Antibody Fv design against the sulfur carrier protein ThiS

Target, ThiS from Capsulimonas: MKIIVNGDERACDEGATIGSFLEGRNLPSKMVVVEYNGEILRRELYGETSLSEGDVLEIVQMMAGG

Starting Fv: VH: QVQLVQSGAEVKKPGSSVKVSCKASGGTLSDFAISWVRQAPGQGLEWMGWIIPELGLTNYAQKFQGRVIITADESSNTAYMELNSLKSEDTAVYYCAKQDVKNKPTGRFSLSYVFDIWGQGTMVTVSS VL: DIVLTQTPLSLPVSLGDQASISCRSSQSLSDKYAYKRMHWYLQKPGQSPKLLIYKLSNRASGVPDRFSGSGSGTDFTLKISRVEAEDLGVYFCSQNGFILSITFGAGTKLELK

The predicted pose of the binder on its target:
């Protein structure tokens, strides 16, 4: 199925969650901010938030340490 | 009803750091989000980053990544912006601005990306 | 980052004129939320910026209906149907486009001829 991530079309597996999508991209959940369909999502919800065709994600990786 | 009051003007040397405060009144800081926006003399507006205190989340503009730290202190109802490794180009008025947050029962948050209430601004001058 | 280009940088007017300010983005806002990403602010001399138009075309509280915003793709416009003295100042367009970030145009100074 197809979703939009940071303005670009991306393919993802059927049944994918935000958590599994991030894991597949090697993005540690504690190091990102996710906006899911216009709403900022608590990290605790990444694993239970299913992706659907046409979903829009904005994902920003925060800088670790500084 | 919410008001944002910022700390006073600062004069800094290159290479140093500045920490500007933004105290909220008429509302609780954890109920909304704060952005920091700066404006160099005679220039436009430049977004630096935001914090959502209830979530403990920050997001920084790429230009400032690694130099800016935005924090919130619930006990003093105050947000802070710290800018490190100052250069003369960092001379600007620094504003804090409020963004609405709608907290949903599902643990999702709708963040408004518009700035409806602004602090009065803090002039930071970086000169040798 | 998305670059917002405002034209003109200075717009001299007479009171009562219609004014039109352009804001062009370096990339198209290309999703179903695109209309939610364009905003306009007015900054009068010595003041903090004030929200004018949000989510493309909605007027903020207390903003007269002589102000209207429109646009799509990369091209956005703020119009003032009849300029009044209180409308003078610097207008900034703003986008919350990609990567949860916010950018501003360089500003358009609306000033008397």

The starting Fv covered the target strands bearing Val33, Glu35, Ile40, Glu58 and Val60, with loop residues such as Arg42 and Met63 nearby. Antibody residues are marked HC (heavy chain) or LC (light chain) and numbered sequentially along each chain; unmarked residues belong to ThiS. All structures and binding outcomes were computed, and none was tested by experiment. Each step was made on, and compared with, the best design so far, called the parent.

Step 1. LC R37Y/L100P replaced LC Arg37, which formed a salt bridge with Glu58, and LC Leu100, which lay against Val33, Glu35, Glu58 and Val60. Predicted binding was greatly reduced, and the parent stayed. The complex could not be modelled reliably. Losing a charge pair and a central hydrophobic side chain together may explain this, though their shares are unknown.

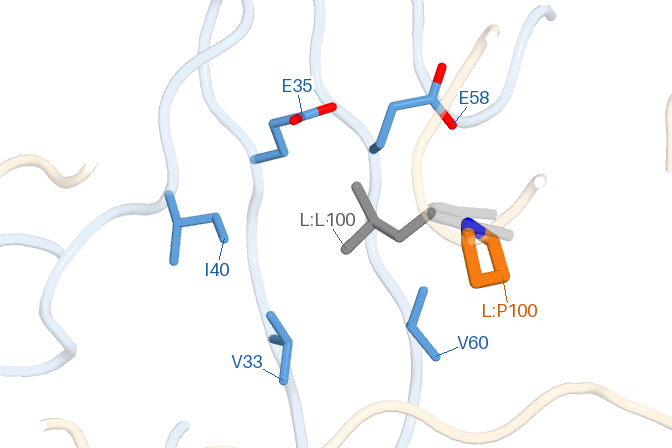
LC L100P beside Val33, Glu35, Glu58 and Val60, with the old side chain gray, the new one orange and target residues blue. Throughout, dashed lines are the polar contacts of just the one model drawn; the text goes by what most predictions agree on, which may be fewer bonds.

Step 2. LC S30L changed a CDR-L1 serine with no stable target contact. The variant ranked lower and was dropped. The leucine found no partner either, so the contacts do not explain the loss.

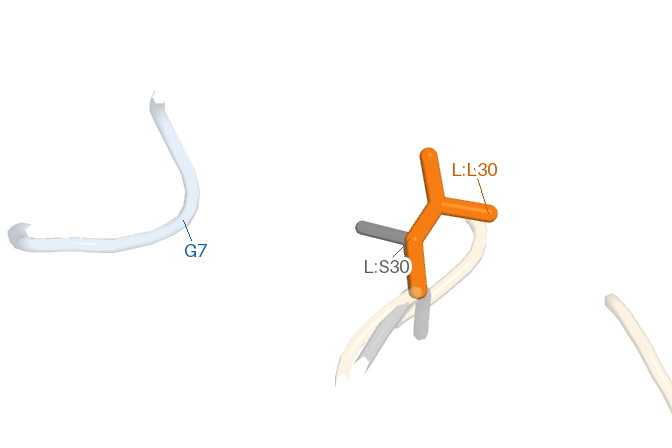
LC S30L near Gly7.

Step 3. LC L100K put a charge in place of the leucine covering Val33, Glu35, Glu58 and Val60. It was predicted to be deleterious and was not kept. The lysine touched only Glu58, hydrogen bonding through its backbone, and the salt bridge from HC Glu54 to Arg42 disappeared. Lysine was probably a poor cover for the two valines, despite the acidic residues beside them.

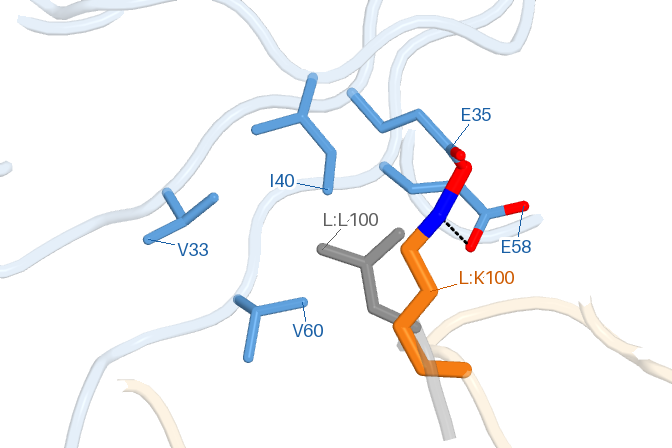
LC L100K with Val33, Glu35, Glu58 and Val60.

Step 4. HC L55M exchanged a CDR-H2 leucine resting on Arg42. Predicted binding was essentially unchanged, so the parent remained. Methionine only grazed Arg42, which also lost its contacts with HC Glu54 and HC Phe109. The model seemed to tolerate some loosening at this edge.

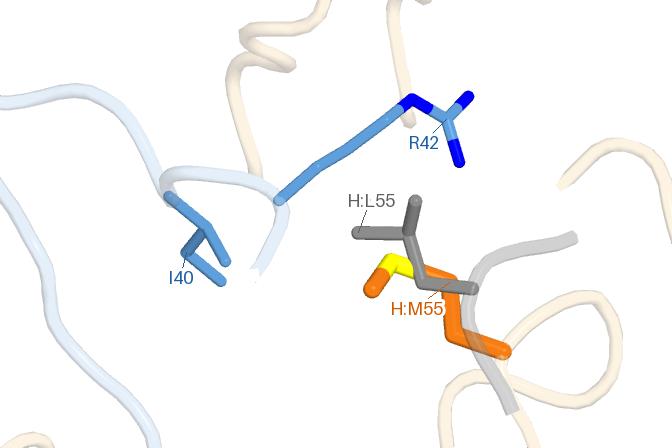
HC L55M next to Ile40 and Arg42.

Step 5. LC G97E/I99P altered two CDR-L3 residues: LC Gly97 brushed Glu58, and the backbone of LC Ile99 hydrogen bonded to it. The pair ranked lower and was discarded. The glutamate made no lasting contact, while the proline lay on Val60 without the hydrogen bond. Proline has no backbone NH to donate, a plausible cause, although an added acid near Glu58 could also have hurt.

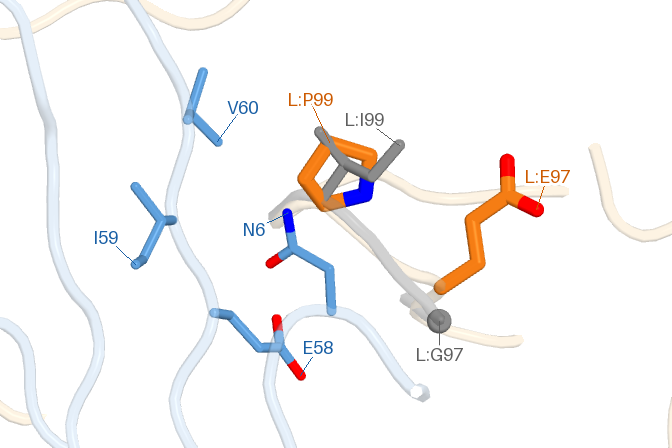
LC G97E/I99P with Asn6, Glu58 and Val60.

Step 6. HC L55Q/Y113L replaced the leucine on Arg42 and a CDR-H3 tyrosine that both touched and hydrogen bonded to Glu35. Predicted binding was reduced, and the parent was retained. No dependable pose emerged. Leucine cannot supply the tyrosine's hydroxyl and glutamine is more polar than the residue it replaced, so either swap could have contributed.

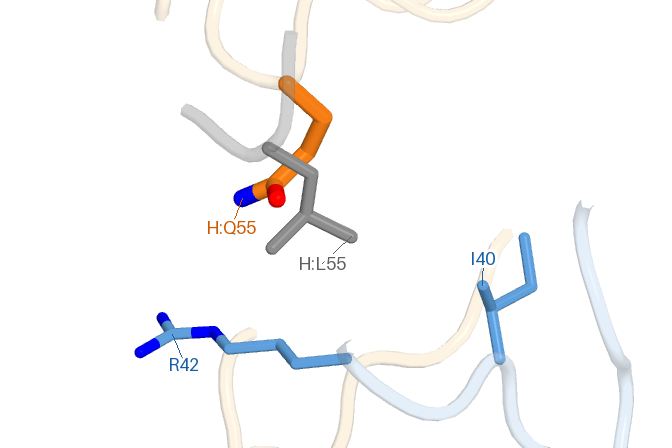
HC L55Q beside Ile40 and Arg42.

Step 7. HC T58V/V101L/F109Y/S110R changed four residues. HC Thr58 grazed Val33, HC Val101 had no steady partner, and HC Ser110 brushed Gly38. HC Phe109 lay on Arg42 and shared a backbone hydrogen bond with Ile40. Predicted binding was improved, and this became the parent. HC Tyr109 kept both interactions and added a hydrogen bond to Arg42, while HC Arg110 formed a salt bridge with Glu39. HC Val58 and HC Leu101 made no stable contact, but LC Asp31 now touched Val56. The new polar pairings are a likely explanation, though no swap was tested alone.

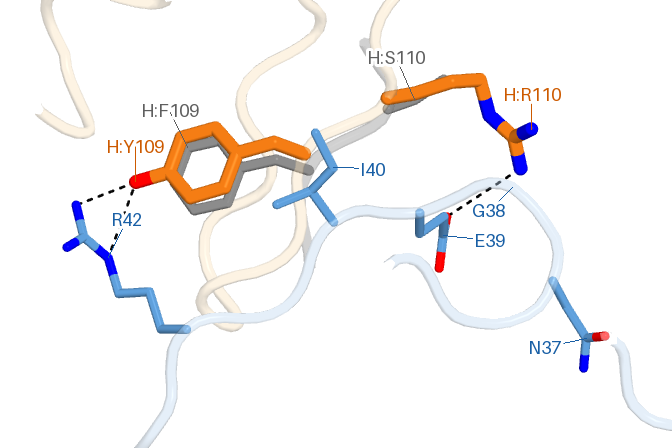
HC F109Y/S110R with Gly38, Glu39, Ile40 and Arg42.

Step 8. HC P105G removed a CDR-H3 proline that had no regular contact with ThiS. The swap was predicted to be beneficial and was carried forward. Glycine made no contact either, and HC Lys104 lost its salt bridge with Glu39. The contacts do not account for the gain; a more flexible loop may have settled more easily.

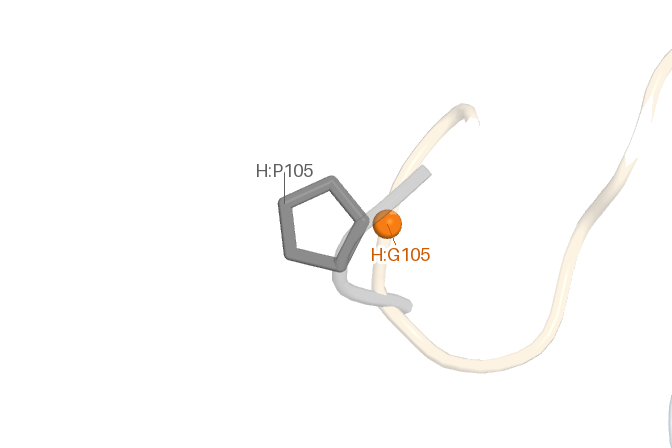
HC P105G, with no target residue close enough to draw.

Step 9. HC Y109H replaced the tyrosine that lay against Arg42 and hydrogen bonded to both it and the Ile40 backbone. This design ranked lower and was set aside. Histidine kept only the backbone bond, and HC Gln65 came away from Met63. The smaller, more polar ring was presumably a poorer surface for the arginine.

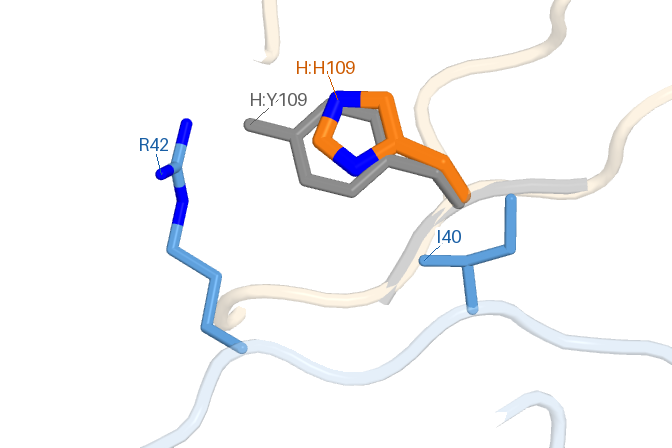
HC Y109H with Ile40 and Arg42.

Step 10. LC I99S shortened a residue that in this parent touched Asn6 and hydrogen bonded through its backbone to Glu58. It ranked higher and became the parent. Serine kept the bond and gave up Asn6, while HC Trp50 gained contact with Val33 and HC Val58 with Met62. A small side chain on an intact backbone may have let the Fv seat more closely.

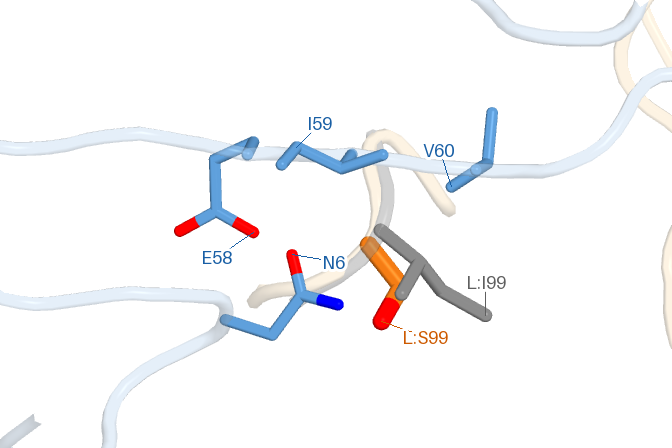
LC I99S near Asn6, Glu58 and Val60.

Step 11. LC D31N neutralized an aspartate that by now had no steady target contact. The swap was predicted to be neutral and was not adopted. Asparagine also stayed clear of ThiS. LC Arg37 gained a salt bridge with Glu35 as HC Arg108 lost one with Glu39, changes that may have offset each other.

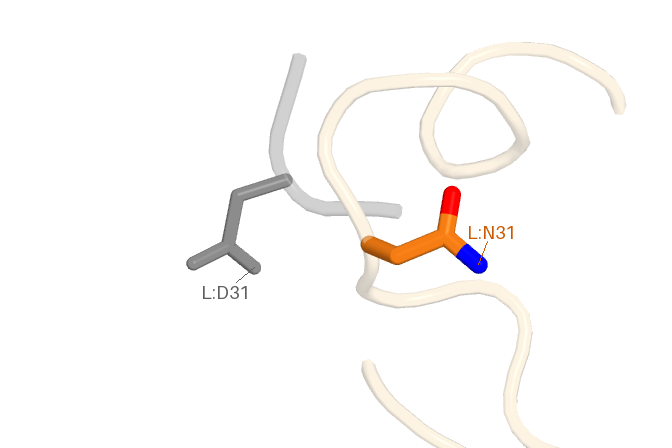
LC D31N, with no target residue within drawing range.

Step 12. LC Y35P replaced a CDR-L1 tyrosine that made no persistent contact. Predicted binding was about the same, and the parent stood. Proline likewise touched nothing consistently, suggesting that the interface depended little on this position.

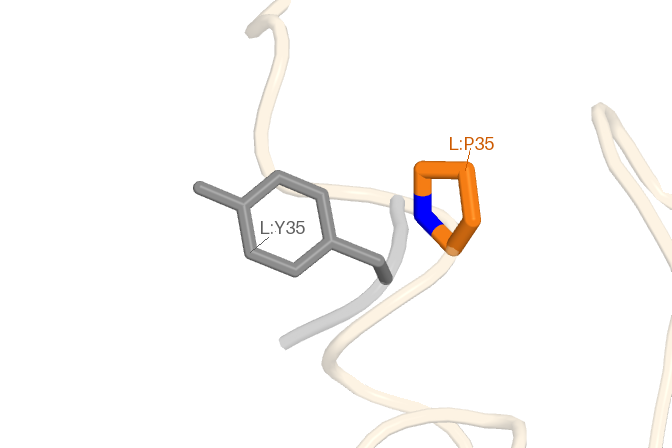
LC Y35P, with no target residue near enough to show.

Step 13. HC V58F/Y109F came together with LC F98L/L100V. HC Val58 touched Met62, and HC Tyr109 hydrogen bonded to Ile40 and Arg42. LC Phe98 lay on Asn6, Gly7 and Glu58, and LC Leu100 covered its strand patch. The set ranked level with the parent and was not kept. HC Phe58 only skimmed Met62, and HC Phe109 kept the Ile40 bond and rested on Arg42. LC Val100 lost steady contact, but LC Leu98 moved onto Glu35, Ile40 and Val60, perhaps standing in for it. LC Tyr33 gained contacts with Asn37 and Gly38, while HC Trp50 left Val33 and HC Leu55 left Arg42.

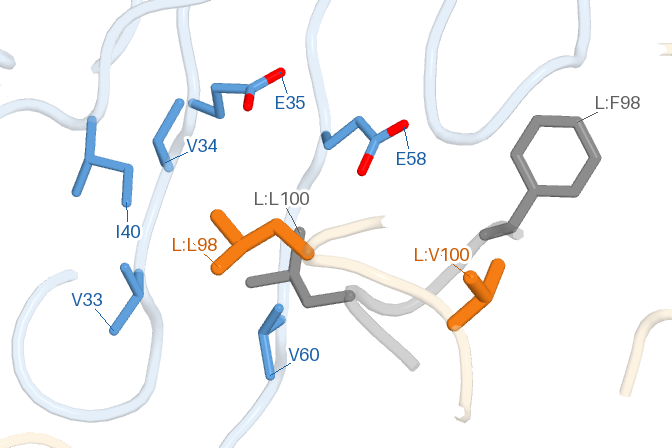
LC F98L/L100V with Val33, Glu35, Ile40 and Val60, the old binder laid onto the new pose.

Step 14. HC L57F/V58W enlarged two CDR-H2 residues, of which HC Leu57 touched Val33 and Met62, and HC Val58 touched Met62. Predicted binding was improved, making this the parent. HC Phe57 kept both contacts and reached Ile40 and Arg43, while HC Trp58 lay on Met62 and hydrogen bonded to the Met63 backbone. HC Trp50 lost Val33. The rings probably covered this largely nonpolar surface more fully, though their effects were not separated.

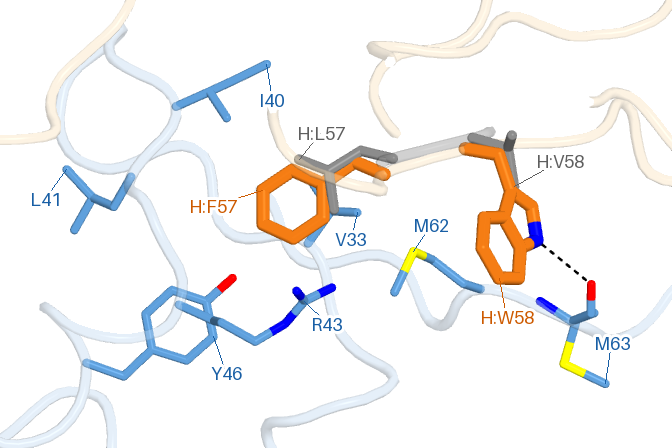
HC L57F/V58W with Val33, Ile40, Arg43, Met62 and Met63.

Step 15. HC Y109V/L111V/Y113F was combined with LC L100I. HC Tyr109 held Ile40 and Arg42, HC Leu111 touched Ile40, HC Tyr113 hydrogen bonded to Glu35, and LC Leu100 covered the strands. The design ranked far lower and was dropped. HC Val111 and LC Ile100 preserved the old contacts, but HC Val109 kept only the Ile40 backbone bond and HC Phe113 had no steady partner. Losing the two tyrosines' interactions was the likeliest cause. New contacts from HC Asn103 to Glu39 and from LC Tyr33 to Asn37 and Val56 evidently did not compensate.

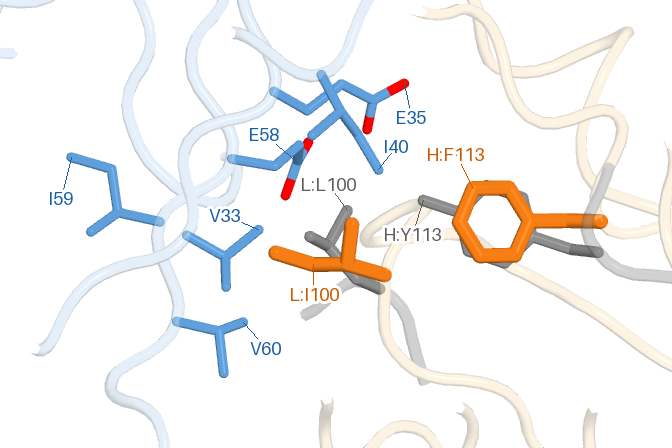
LC L100I and HC Y113F with Val33, Glu35, Glu58 and Val60.

Step 16. HC G56N added a side chain where glycine had only brushed Arg43 and Met62. It was predicted to be neutral, and the parent was kept. Asparagine touched the same pair just as lightly, apparently adding little.

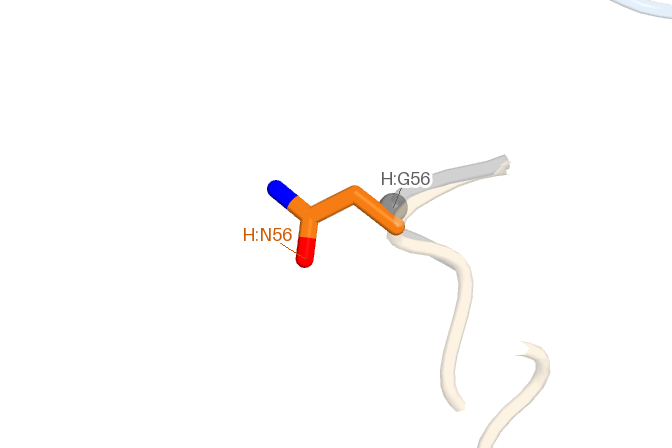
HC G56N, with no target residue close enough to appear.

The best design came from step 14 and carried HC L57F/T58W/V101L/P105G/F109Y/S110R and LC I99S. It ranked far higher than the start, with a confidently predicted interface.

Final Fv: VH: QVQLVQSGAEVKKPGSSVKVSCKASGGTLSDFAISWVRQAPGQGLEWMGWIIPELGFWNYAQKFQGRVIITADESSNTAYMELNSLKSEDTAVYYCAKQDLKNKGTGRYRLSYVFDIWGQGTMVTVSS VL: DIVLTQTPLSLPVSLGDQASISCRSSQSLSDKYAYKRMHWYLQKPGQSPKLLIYKLSNRASGVPDRFSGSGSGTDFTLKISRVEAEDLGVYFCSQNGFSLSITFGAGTKLELK

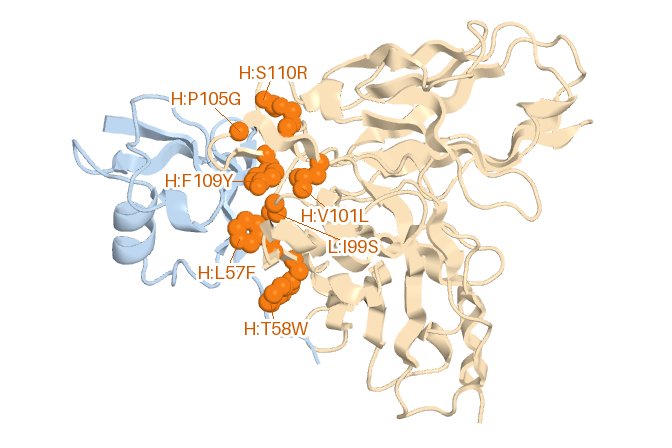
The final complex, with ThiS pale blue, the Fv pale orange and side chains that differ from the start as orange spheres.

Against ThiS, the predictions favored hydrophobic cover for Val33, Ile40, Val60 and Met62, supplied by LC Leu100, HC Leu111 and the aromatic pair HC Phe57 and HC Trp58. Polar partners surrounded it: HC Tyr113 for Glu35, HC Arg110 for Glu39, and HC Glu54 and HC Tyr109 for Arg42. Backbone hydrogen bonds tied HC Tyr109 to Ile40 and LC Ser99 to Glu58. Small residues were favored at LC 99 and HC 105.

The predictions argued against lysine at LC 100, histidine at HC 109 and leucine at LC 30. Proline at LC 99 or LC 100, valine at HC 109 and removal of the HC Tyr113 hydroxyl appeared only in lower-ranking combinations, so they call for caution without being individually to blame.